# A nanobody against small ribosomal subunit protein bS20

Target, small ribosomal subunit protein bS20: MPNSKSAAKRMRSGIKRRERKTAVKSELKTLAKKLDKHLKGKAAPETQSAYRLLAKRLDQAARRGIIHPNAASRKKARLAKQLAALSS

Starting nanobody (VHH), numbered sequentially along the chain: QVQLQQSGGGLVQAGGSLRLSCAASGRTFSTNPLGWFRQAPGKEREFVGGIYLIVNYPTYADSVRGRFTISRDDAKATVYLQMNSLKPEDTAVYYCATGIRAFGRIKESAMDIWGQGTQVTVSS

Every structure and every binding effect described here was computed by a model, not measured in an experiment.

## S30N/I54V/V55M

In the model, S30N/I54V/V55M rendered the binder far less sticky toward the target than the starting design, a prediction that left the starting design as the current lead. Ser30 sits in CDR1, where its backbone hydrogen-bonded to target Arg52. Ile54 and Val55, in CDR2, lay against a largely nonpolar patch: Ile54 on Gln48, Tyr51, Arg52 and Leu83, Val55 on Tyr51, Ala55, Leu79, Ala80 and Leu83. The variant had no reliably predicted placement, so its new contacts cannot be read. One inference is that the changed side-chain sizes at 54 and 55 fitted this patch poorly, but the three substitutions were not separated.

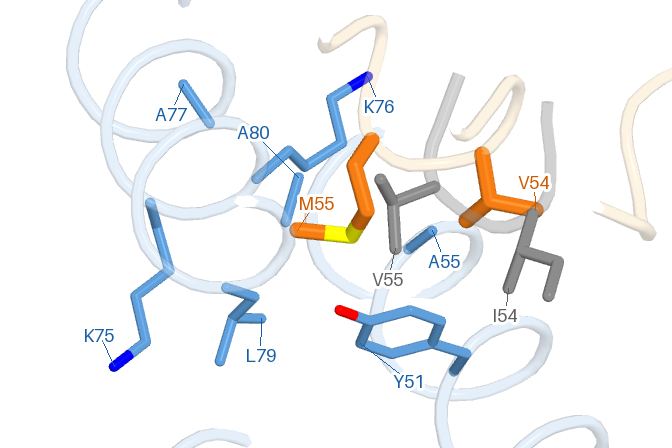
The V55M and I54V substitutions near target residues Tyr51, Ala55, Leu79 and Ala80, with the old side chains in gray, the new ones in orange and the target's residues in blue. These views use one predicted model apiece and draw its polar contacts as dashes; the text follows the consensus of the predictions, so the two can differ.

## Y57F/R101T

Bearing the Y57F/R101T substitutions, the binder was predicted to bind the target more strongly than the starting design, and it became the current lead. Tyr57, in CDR2, lay against target Lys76, Ala77 and Ala80, and Phe57 kept all three contacts. In CDR3, Arg101 had only grazed Ser87, whereas Thr101 rested on Ser88. Phenylalanine is tyrosine without the hydroxyl, and that hydroxyl had no recorded hydrogen bond to the target, so shedding a polar group beside the alanines may have helped. The pair was tested together, so neither substitution can claim the gain.

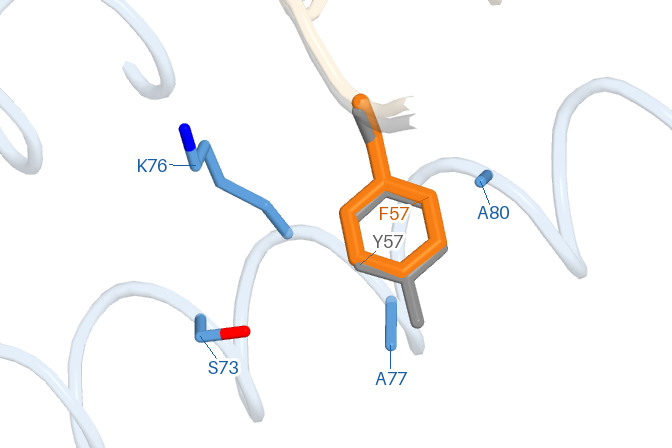
The Y57F substitution beside target residues Ser73, Lys76, Ala77 and Ala80.

## S30G/I54E/V55I

Variant S30G/I54E/V55I came with a large predicted loss of affinity against the current lead, and it was dropped. In the lead, Ser30 hydrogen-bonded to target Arg52, while Ile54 and Val55 covered the patch around Tyr51, Ala80 and Leu83. The variant's pose could not be trusted, so nothing can be said about its replacement contacts. Glycine removed the side chain at 30, and isoleucine made position 55 slightly larger. The most drastic change in chemistry was I54E, which put a negative charge where a greasy side chain had met Tyr51 and Leu83. That is a plausible cause, not an isolated one.

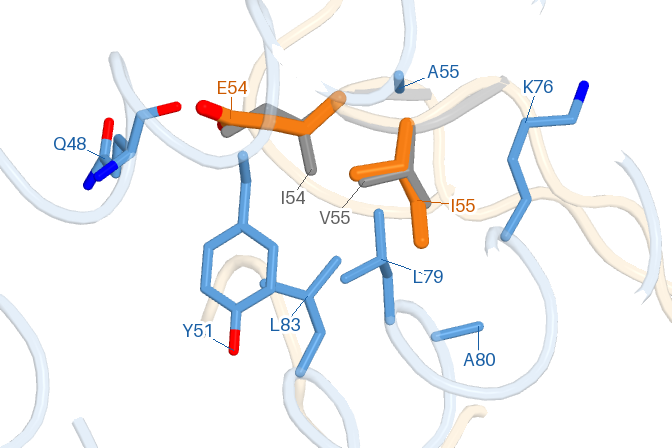
The V55I and I54E substitutions, laid onto the earlier design's pose, near target residues Gln48, Tyr51, Ala80 and Leu83.

## T31S/G104I

In the model, T31S/G104I made the binder much less sticky toward the target than the current lead, which stayed in place. Thr31, in CDR1, had hydrogen-bonded to target Arg52. Gly104, in CDR3, had paired backbone to backbone with Leu83 and Leu86. No dependable pose emerged for the variant. Serine keeps threonine's hydroxyl, while isoleucine adds a bulky side chain where glycine had none, so crowding at 104 is the likelier problem. This remains an inference, because the two changes came together.

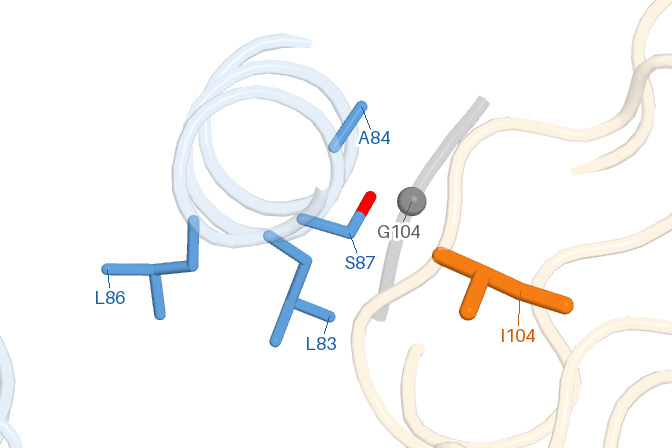
The G104I substitution near target residues Leu83, Ala84, Leu86 and Ser87.

## T31I/A102S

Bearing the T31I/A102S substitutions, the binder was predicted to bind the target less strongly than the current lead, and the lead did not change. Thr31's hydrogen bond to target Arg52 disappeared, leaving Ile31 in marginal contact with Gln48 and Arg52. In CDR3, Ala102 had rested on Gln48, but Ser102 held no lasting contact. Losses also appeared elsewhere: Tyr52 left Ala84, and the backbone pairings of Gly104 with Leu83 and Arg105 with Ala84 were gone. Isoleucine's side chain cannot hydrogen-bond, which probably accounts for the lost link to Arg52. How much each substitution cost overall is unknown.

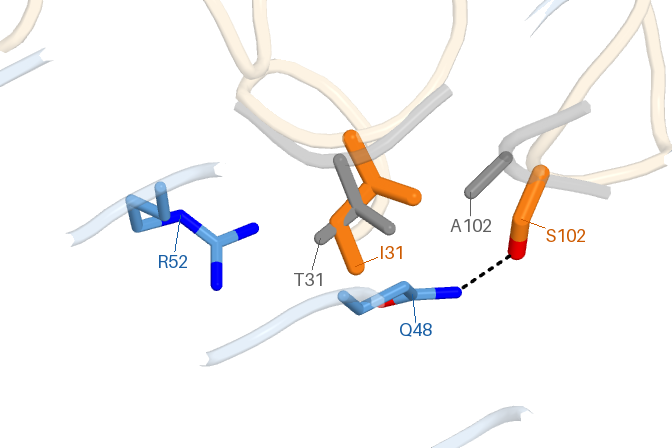
The T31I and A102S substitutions near target residues Gln48 and Arg52.

## I54F/V55N/R105Y

Variant I54F/V55N/R105Y showed a large predicted loss of affinity, so the current lead was kept. Ile54 and Val55 had covered the mostly nonpolar CDR2 patch, and Arg105, in CDR3, had paired through its backbone with target Ala84. The model gave no placement firm enough to show what Phe54, Asn55 or Tyr105 did instead. Asparagine's polar amide is a poor match for the surroundings of Val55, which included Ala55, Leu79, Ala80 and Leu83. That may have contributed, though the larger rings at 54 and 105 cannot be ruled out.

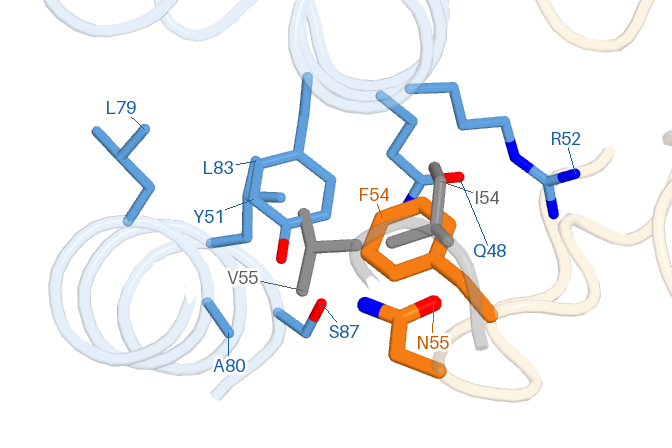
The I54F and V55N substitutions near target residues Tyr51, Arg52, Leu79, Ala80 and Leu83.

## A102F

In the model, A102F rendered the binder stickier toward the target than the current lead, and the substitution was carried forward. Ala102, in CDR3, had touched only Gln48 on the target. Phe102 reached Ala43, Thr47, Gln48, Tyr51 and Leu83. Nearby, Phe103 gained Ser88 but gave up Gln48, Val55 lost Ala80, and Arg105 lost its backbone pairing with Ala84. The large aromatic side chain probably repaid those losses by covering more of the surface. Because this substitution was made alone, the predicted gain belongs to it.

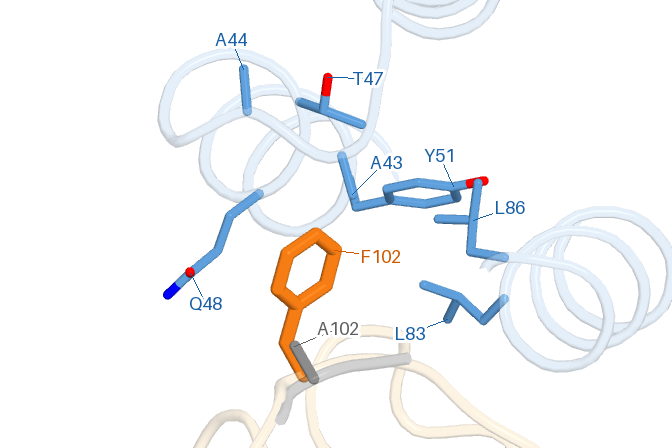
The A102F substitution among target residues Ala43, Thr47, Gln48, Tyr51 and Leu83.

## T31S/F102G/F103L

Bearing the T31S/F102G/F103L substitutions, the binder was predicted to bind the target less strongly than the current lead, so they were not kept. Ser31 made the same marginal contacts with target Gln48 and Arg52 as Thr31. Gly102 lost all five of Phe102's partners and merely grazed Ser87. Leu103 touched Gln48 and Leu83, where Phe103 had covered Ala43, Leu83, Leu86, Ser87 and Ser88. Tyr52 also lost Leu83 and Ala84. A new backbone hydrogen bond from Gly104 to Ser87 did not make up the difference. The likely reason is the loss of aromatic surface from CDR3, though its two positions were changed together.

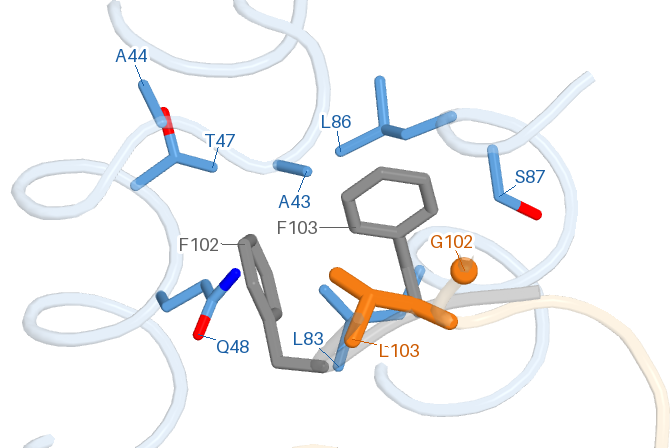
The F103L and F102G substitutions near target residues Ala43, Gln48, Leu83, Leu86 and Ser87.

## S30Y/T31N/F103L

Variant S30Y/T31N/F103L brought a large predicted loss of affinity, and the current lead stood. Ser30 and Thr31 had made only slight contact with the target, at Arg52 and, for Thr31, Gln48 as well. Phe103 had covered Ala43, Leu83, Leu86, Ser87 and Ser88. The prediction offered no believable pose, so the contacts do not explain the size of the loss. Leucine is smaller than phenylalanine and has no ring, which may have hurt. Still, Leu103 had a readable pose in the previous variant, so the CDR1 changes may matter too.

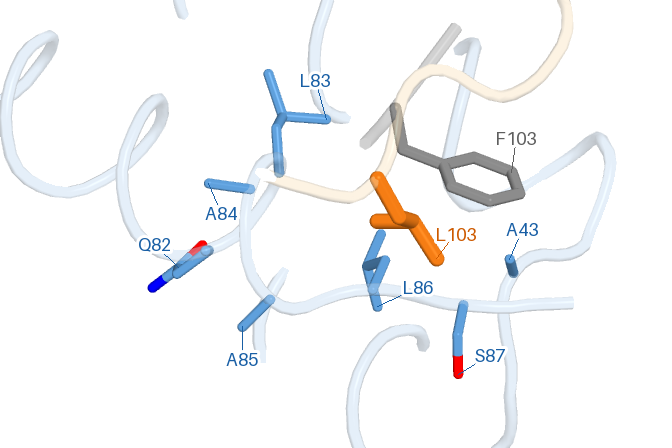
The F103L substitution, laid onto the earlier design's pose, near target residues Ala43, Leu83, Leu86 and Ser87.

## A110S

In the model, A110S left the binder about as sticky toward the target as the current lead, and the lead was retained. Position 110 lies in CDR3 but held no lasting contact with the target, either as alanine or as serine. Adding one small hydroxyl away from the interface would be expected to change little, which agrees with this prediction.

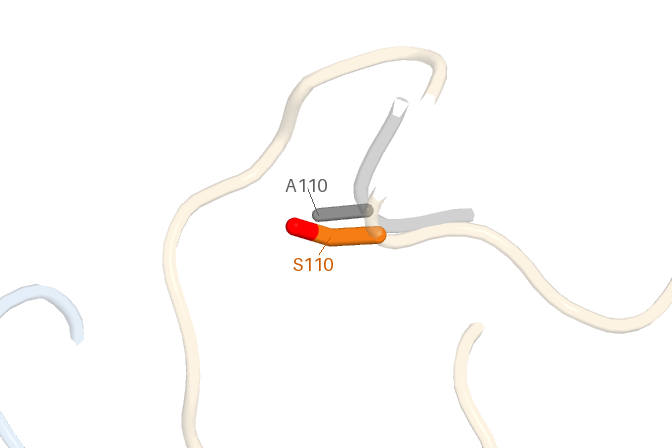
The A110S substitution, with no target residue close enough to be drawn.

## Y52G/F57M

Bearing the Y52G/F57M substitutions, the binder was predicted to bind the target far less strongly than the current lead, and they were discarded. Tyr52 had lain across target Ala80, Leu83 and Ala84, and Phe57 across Lys76, Ala77 and Ala80, so the two CDR2 rings shared one stretch of surface. No pose for the variant could be relied on. Glycine has no side chain to offer, and methionine is flexible and not aromatic. Losing both rings is a reasonable explanation, but the cost of each remains unknown.

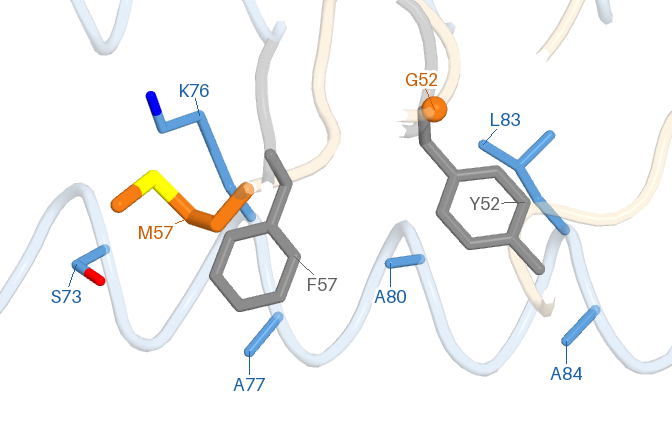
The F57M and Y52G substitutions, laid onto the earlier design's pose, near target residues Lys76, Ala77, Ala80, Leu83 and Ala84.

## Y52F/V55L/R105W

Variant Y52F/V55L/R105W had a large predicted loss of affinity, leaving the current lead unchanged. Tyr52 had rested on target Ala80, Leu83 and Ala84, Val55 on Tyr51, Ala55, Leu79 and Leu83, and Arg105 on Ala84. The variant's placement was too uncertain to interpret. Y52F removes only a hydroxyl and V55L adds only one carbon, whereas R105W replaces a charged, flexible chain with a bulky ring system. Tryptophan may therefore have been the most disruptive of the three, but the trial does not show this.

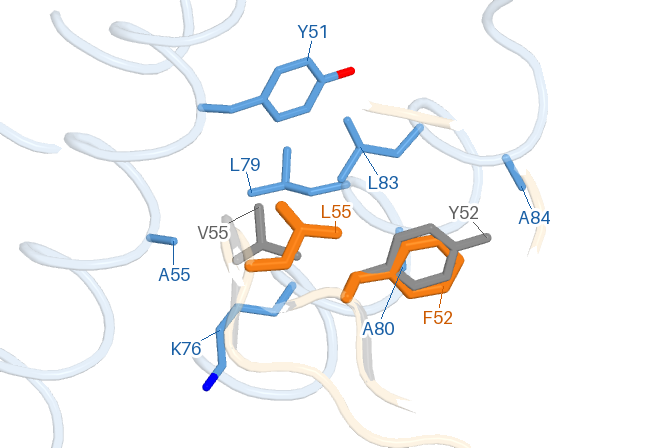
The V55L and Y52F substitutions, laid onto the earlier design's pose, near target residues Tyr51, Leu79, Ala80, Leu83 and Ala84.

## S30V/I54V/F57P

In the model, S30V/I54V/F57P rendered the binder much less sticky toward the target, and the current lead held. Ser30 had only brushed target Arg52. Ile54 had covered Gln48, Tyr51, Arg52 and Leu83, and Phe57 had covered Lys76, Ala77 and Ala80. The new arrangement could not be predicted with confidence. Proline lacks phenylalanine's ring and stiffens the backbone, so F57P is a likely contributor. I54V had also been present in an earlier losing trio, but neither trial isolates it.

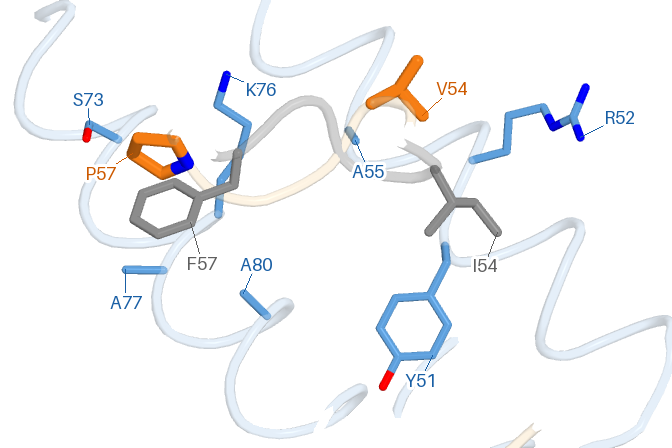
The I54V and F57P substitutions, laid onto the earlier design's pose, near target residues Tyr51, Arg52, Lys76, Ala77 and Ala80.

## T31A/F103L/R105F

Bearing the T31A/F103L/R105F substitutions, the binder was predicted to bind the target far less strongly than the current lead, and none was kept. Thr31 had touched target Gln48 and Arg52 only lightly, Phe103 had spanned Ala43 and the Leu83 to Ser88 region, and Arg105 had rested on Ala84. With no sound pose, the contacts cannot show which change mattered most. The smaller, ringless leucine at 103 probably covered less surface, while R105F also removed a positive charge.

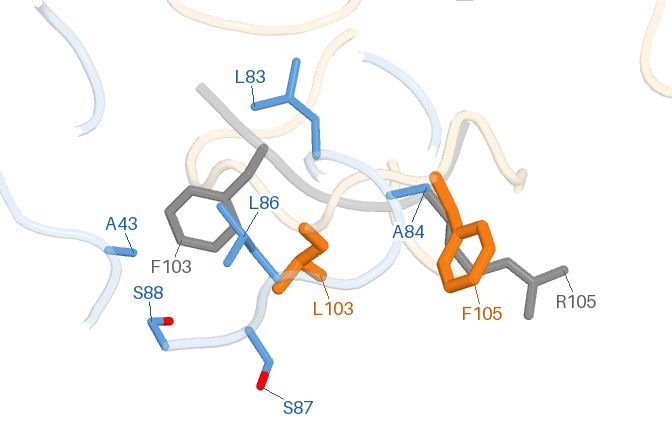
The F103L and R105F substitutions, laid onto the earlier design's pose, near target residues Ala43, Leu83, Ala84, Leu86 and Ser87.

## T31W/F103I/R105H

Variant T31W/F103I/R105H carried a large predicted loss of affinity, and the current lead remained. The same three positions were involved, with the same original contacts: Thr31 lightly on target Gln48 and Arg52, Phe103 on Ala43, Leu83, Leu86, Ser87 and Ser88, and Arg105 on Ala84. Again the model could not place the variant convincingly. Isoleucine, like leucine, lacks the aromatic ring of Phe103, which may be part of the reason. The much larger Trp31 could equally have caused trouble.

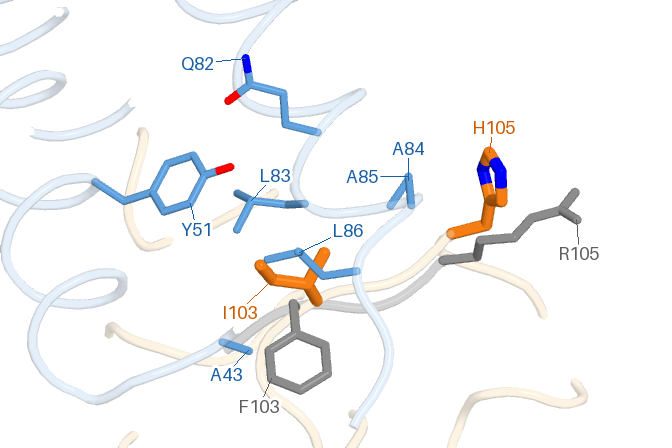
The F103I and R105H substitutions, laid onto the earlier design's pose, near target residues Ala43, Leu83, Ala84 and Leu86.

## T31N/F103L/G104D

In the model, T31N/F103L/G104D made the binder far less sticky toward the target than the current lead, which was kept. Besides the contacts of Thr31 and Phe103, this trial put at risk the backbone pairing between Gly104 and target Leu83. No clear pose was predicted. Aspartate gives position 104 both a side chain and a negative charge beside a nonpolar leucine, a plausible source of the loss. The accompanying changes prevent a firmer conclusion.

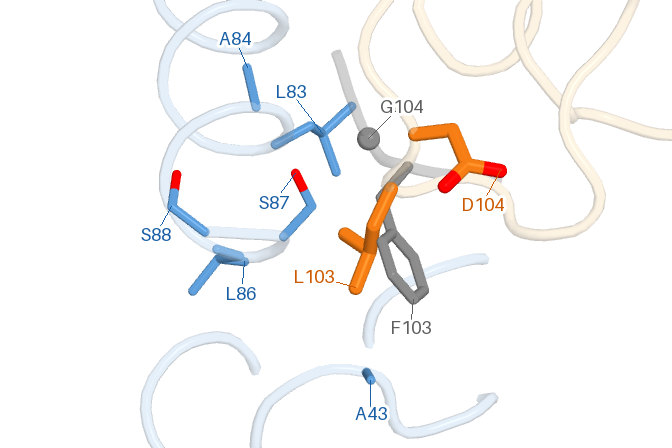
The F103L and G104D substitutions near target residues Ala43, Leu83, Ala84, Leu86 and Ser87.

## S30D/T101R/A110S

Bearing the S30D/T101R/A110S substitutions, the binder was predicted to bind the target more strongly than the current lead, and it took over as lead. Ser30 had barely met target Arg52, but Asp30 formed a salt bridge with it, and Thr31 gained a hydrogen bond to the same arginine. Phe103 lost Ala43. Arg101 and Ser110 held no lasting target contact, and A110S alone had been predicted to be neutral. The contacts therefore favor S30D as the main cause, since opposite charges attract, but it was never tested by itself.

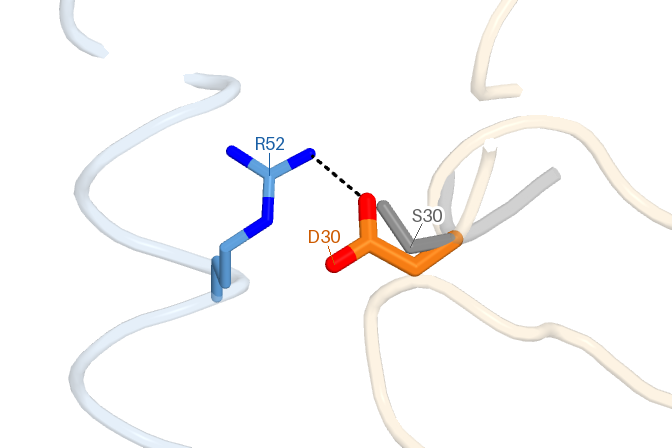
The S30D substitution facing target residue Arg52.

## D30S/T31I/F102A

Variant D30S/T31I/F102A suffered a large predicted loss of affinity, so the current lead stayed. This time the pose was readable. Ser30 had no lasting target contact in place of Asp30's salt bridge with Arg52. Ile31 only skimmed Gln48 and Arg52, without Thr31's hydrogen bond. Ala102 kept Gln48 but lost Thr47, Tyr51 and Leu83. Arg105 regained its backbone pairing with Ala84, which was evidently not enough. The loss fits the removal of charge, hydrogen bonding and aromatic surface together, in unknown proportions.

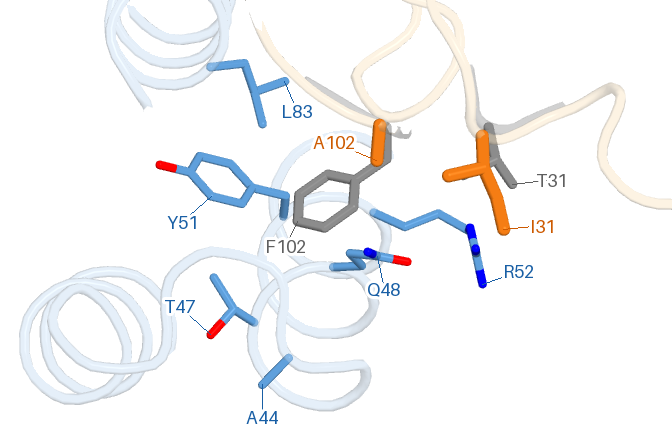
The F102A and T31I substitutions near target residues Thr47, Gln48, Tyr51, Arg52 and Leu83.

## The final design

The last lead was the overall best. It differed from the starting design by S30D/Y57F/A102F/A110S, with position 101 back to its original arginine, and it was predicted to bind far more strongly than that design.

Final nanobody: QVQLQQSGGGLVQAGGSLRLSCAASGRTFDTNPLGWFRQAPGKEREFVGGIYLIVNFPTYADSVRGRFTISRDDAKATVYLQMNSLKPEDTAVYYCATGIRFFGRIKESSMDIWGQGTQVTVSS

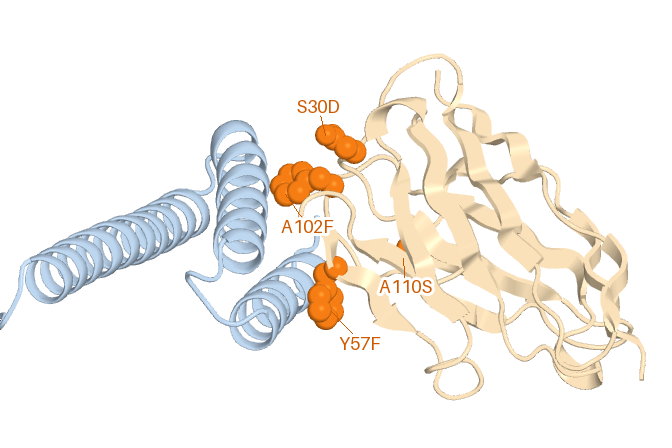
The whole final complex, with the target in pale blue, the binder in pale orange and the side chains that differ from the start as orange spheres.

## What this target wants from a binder

The predictions favor a binder that covers the nonpolar helical surface around Tyr51, Ala55, Leu79, Ala80, Leu83 and Ala84 and makes polar contacts at its edges.

In CDR2, Ile54 and Val55 supplied compact, greasy contacts. Every replacement tried there, whether larger, smaller or polar, belonged to a losing combination, so keeping both is the safer choice. Aromatic side chains suited positions 52 and 57. Phe57 was part of a winning pair, while methionine and proline there appeared only in losing sets. Tyr52 is best left alone, since even Y52F was found only in a losing trio. Asn56, never changed, hydrogen-bonded to Asp59 and, through its backbone, to Lys76 in the final design.

In CDR3, the clearest lesson is a large aromatic at 102, because A102F was predicted to help on its own. Phe103 should probably stay aromatic, as leucine and isoleucine occurred only in losing variants. Gly104 is best kept as glycine, given its backbone pairing with Leu83. Arg105 rested on Ala84, and none of the four aromatic replacements, histidine included, came with a gain. Positions 101 and 110 made little or no contact and appear tolerant.

In CDR1, Arg52 favors a negative charge at 30 and a threonine at 31. Asparagine, glycine, tyrosine and valine at 30 all appeared in losing sets, as did every replacement at 31.

What to avoid, then, is charge or polarity inside the nonpolar patch, bulk at 104, and the loss of aromatic surface from CDR2 or CDR3. Most of these warnings come from substitutions made together, so they are best treated as predicted tendencies, with single changes the way to test them.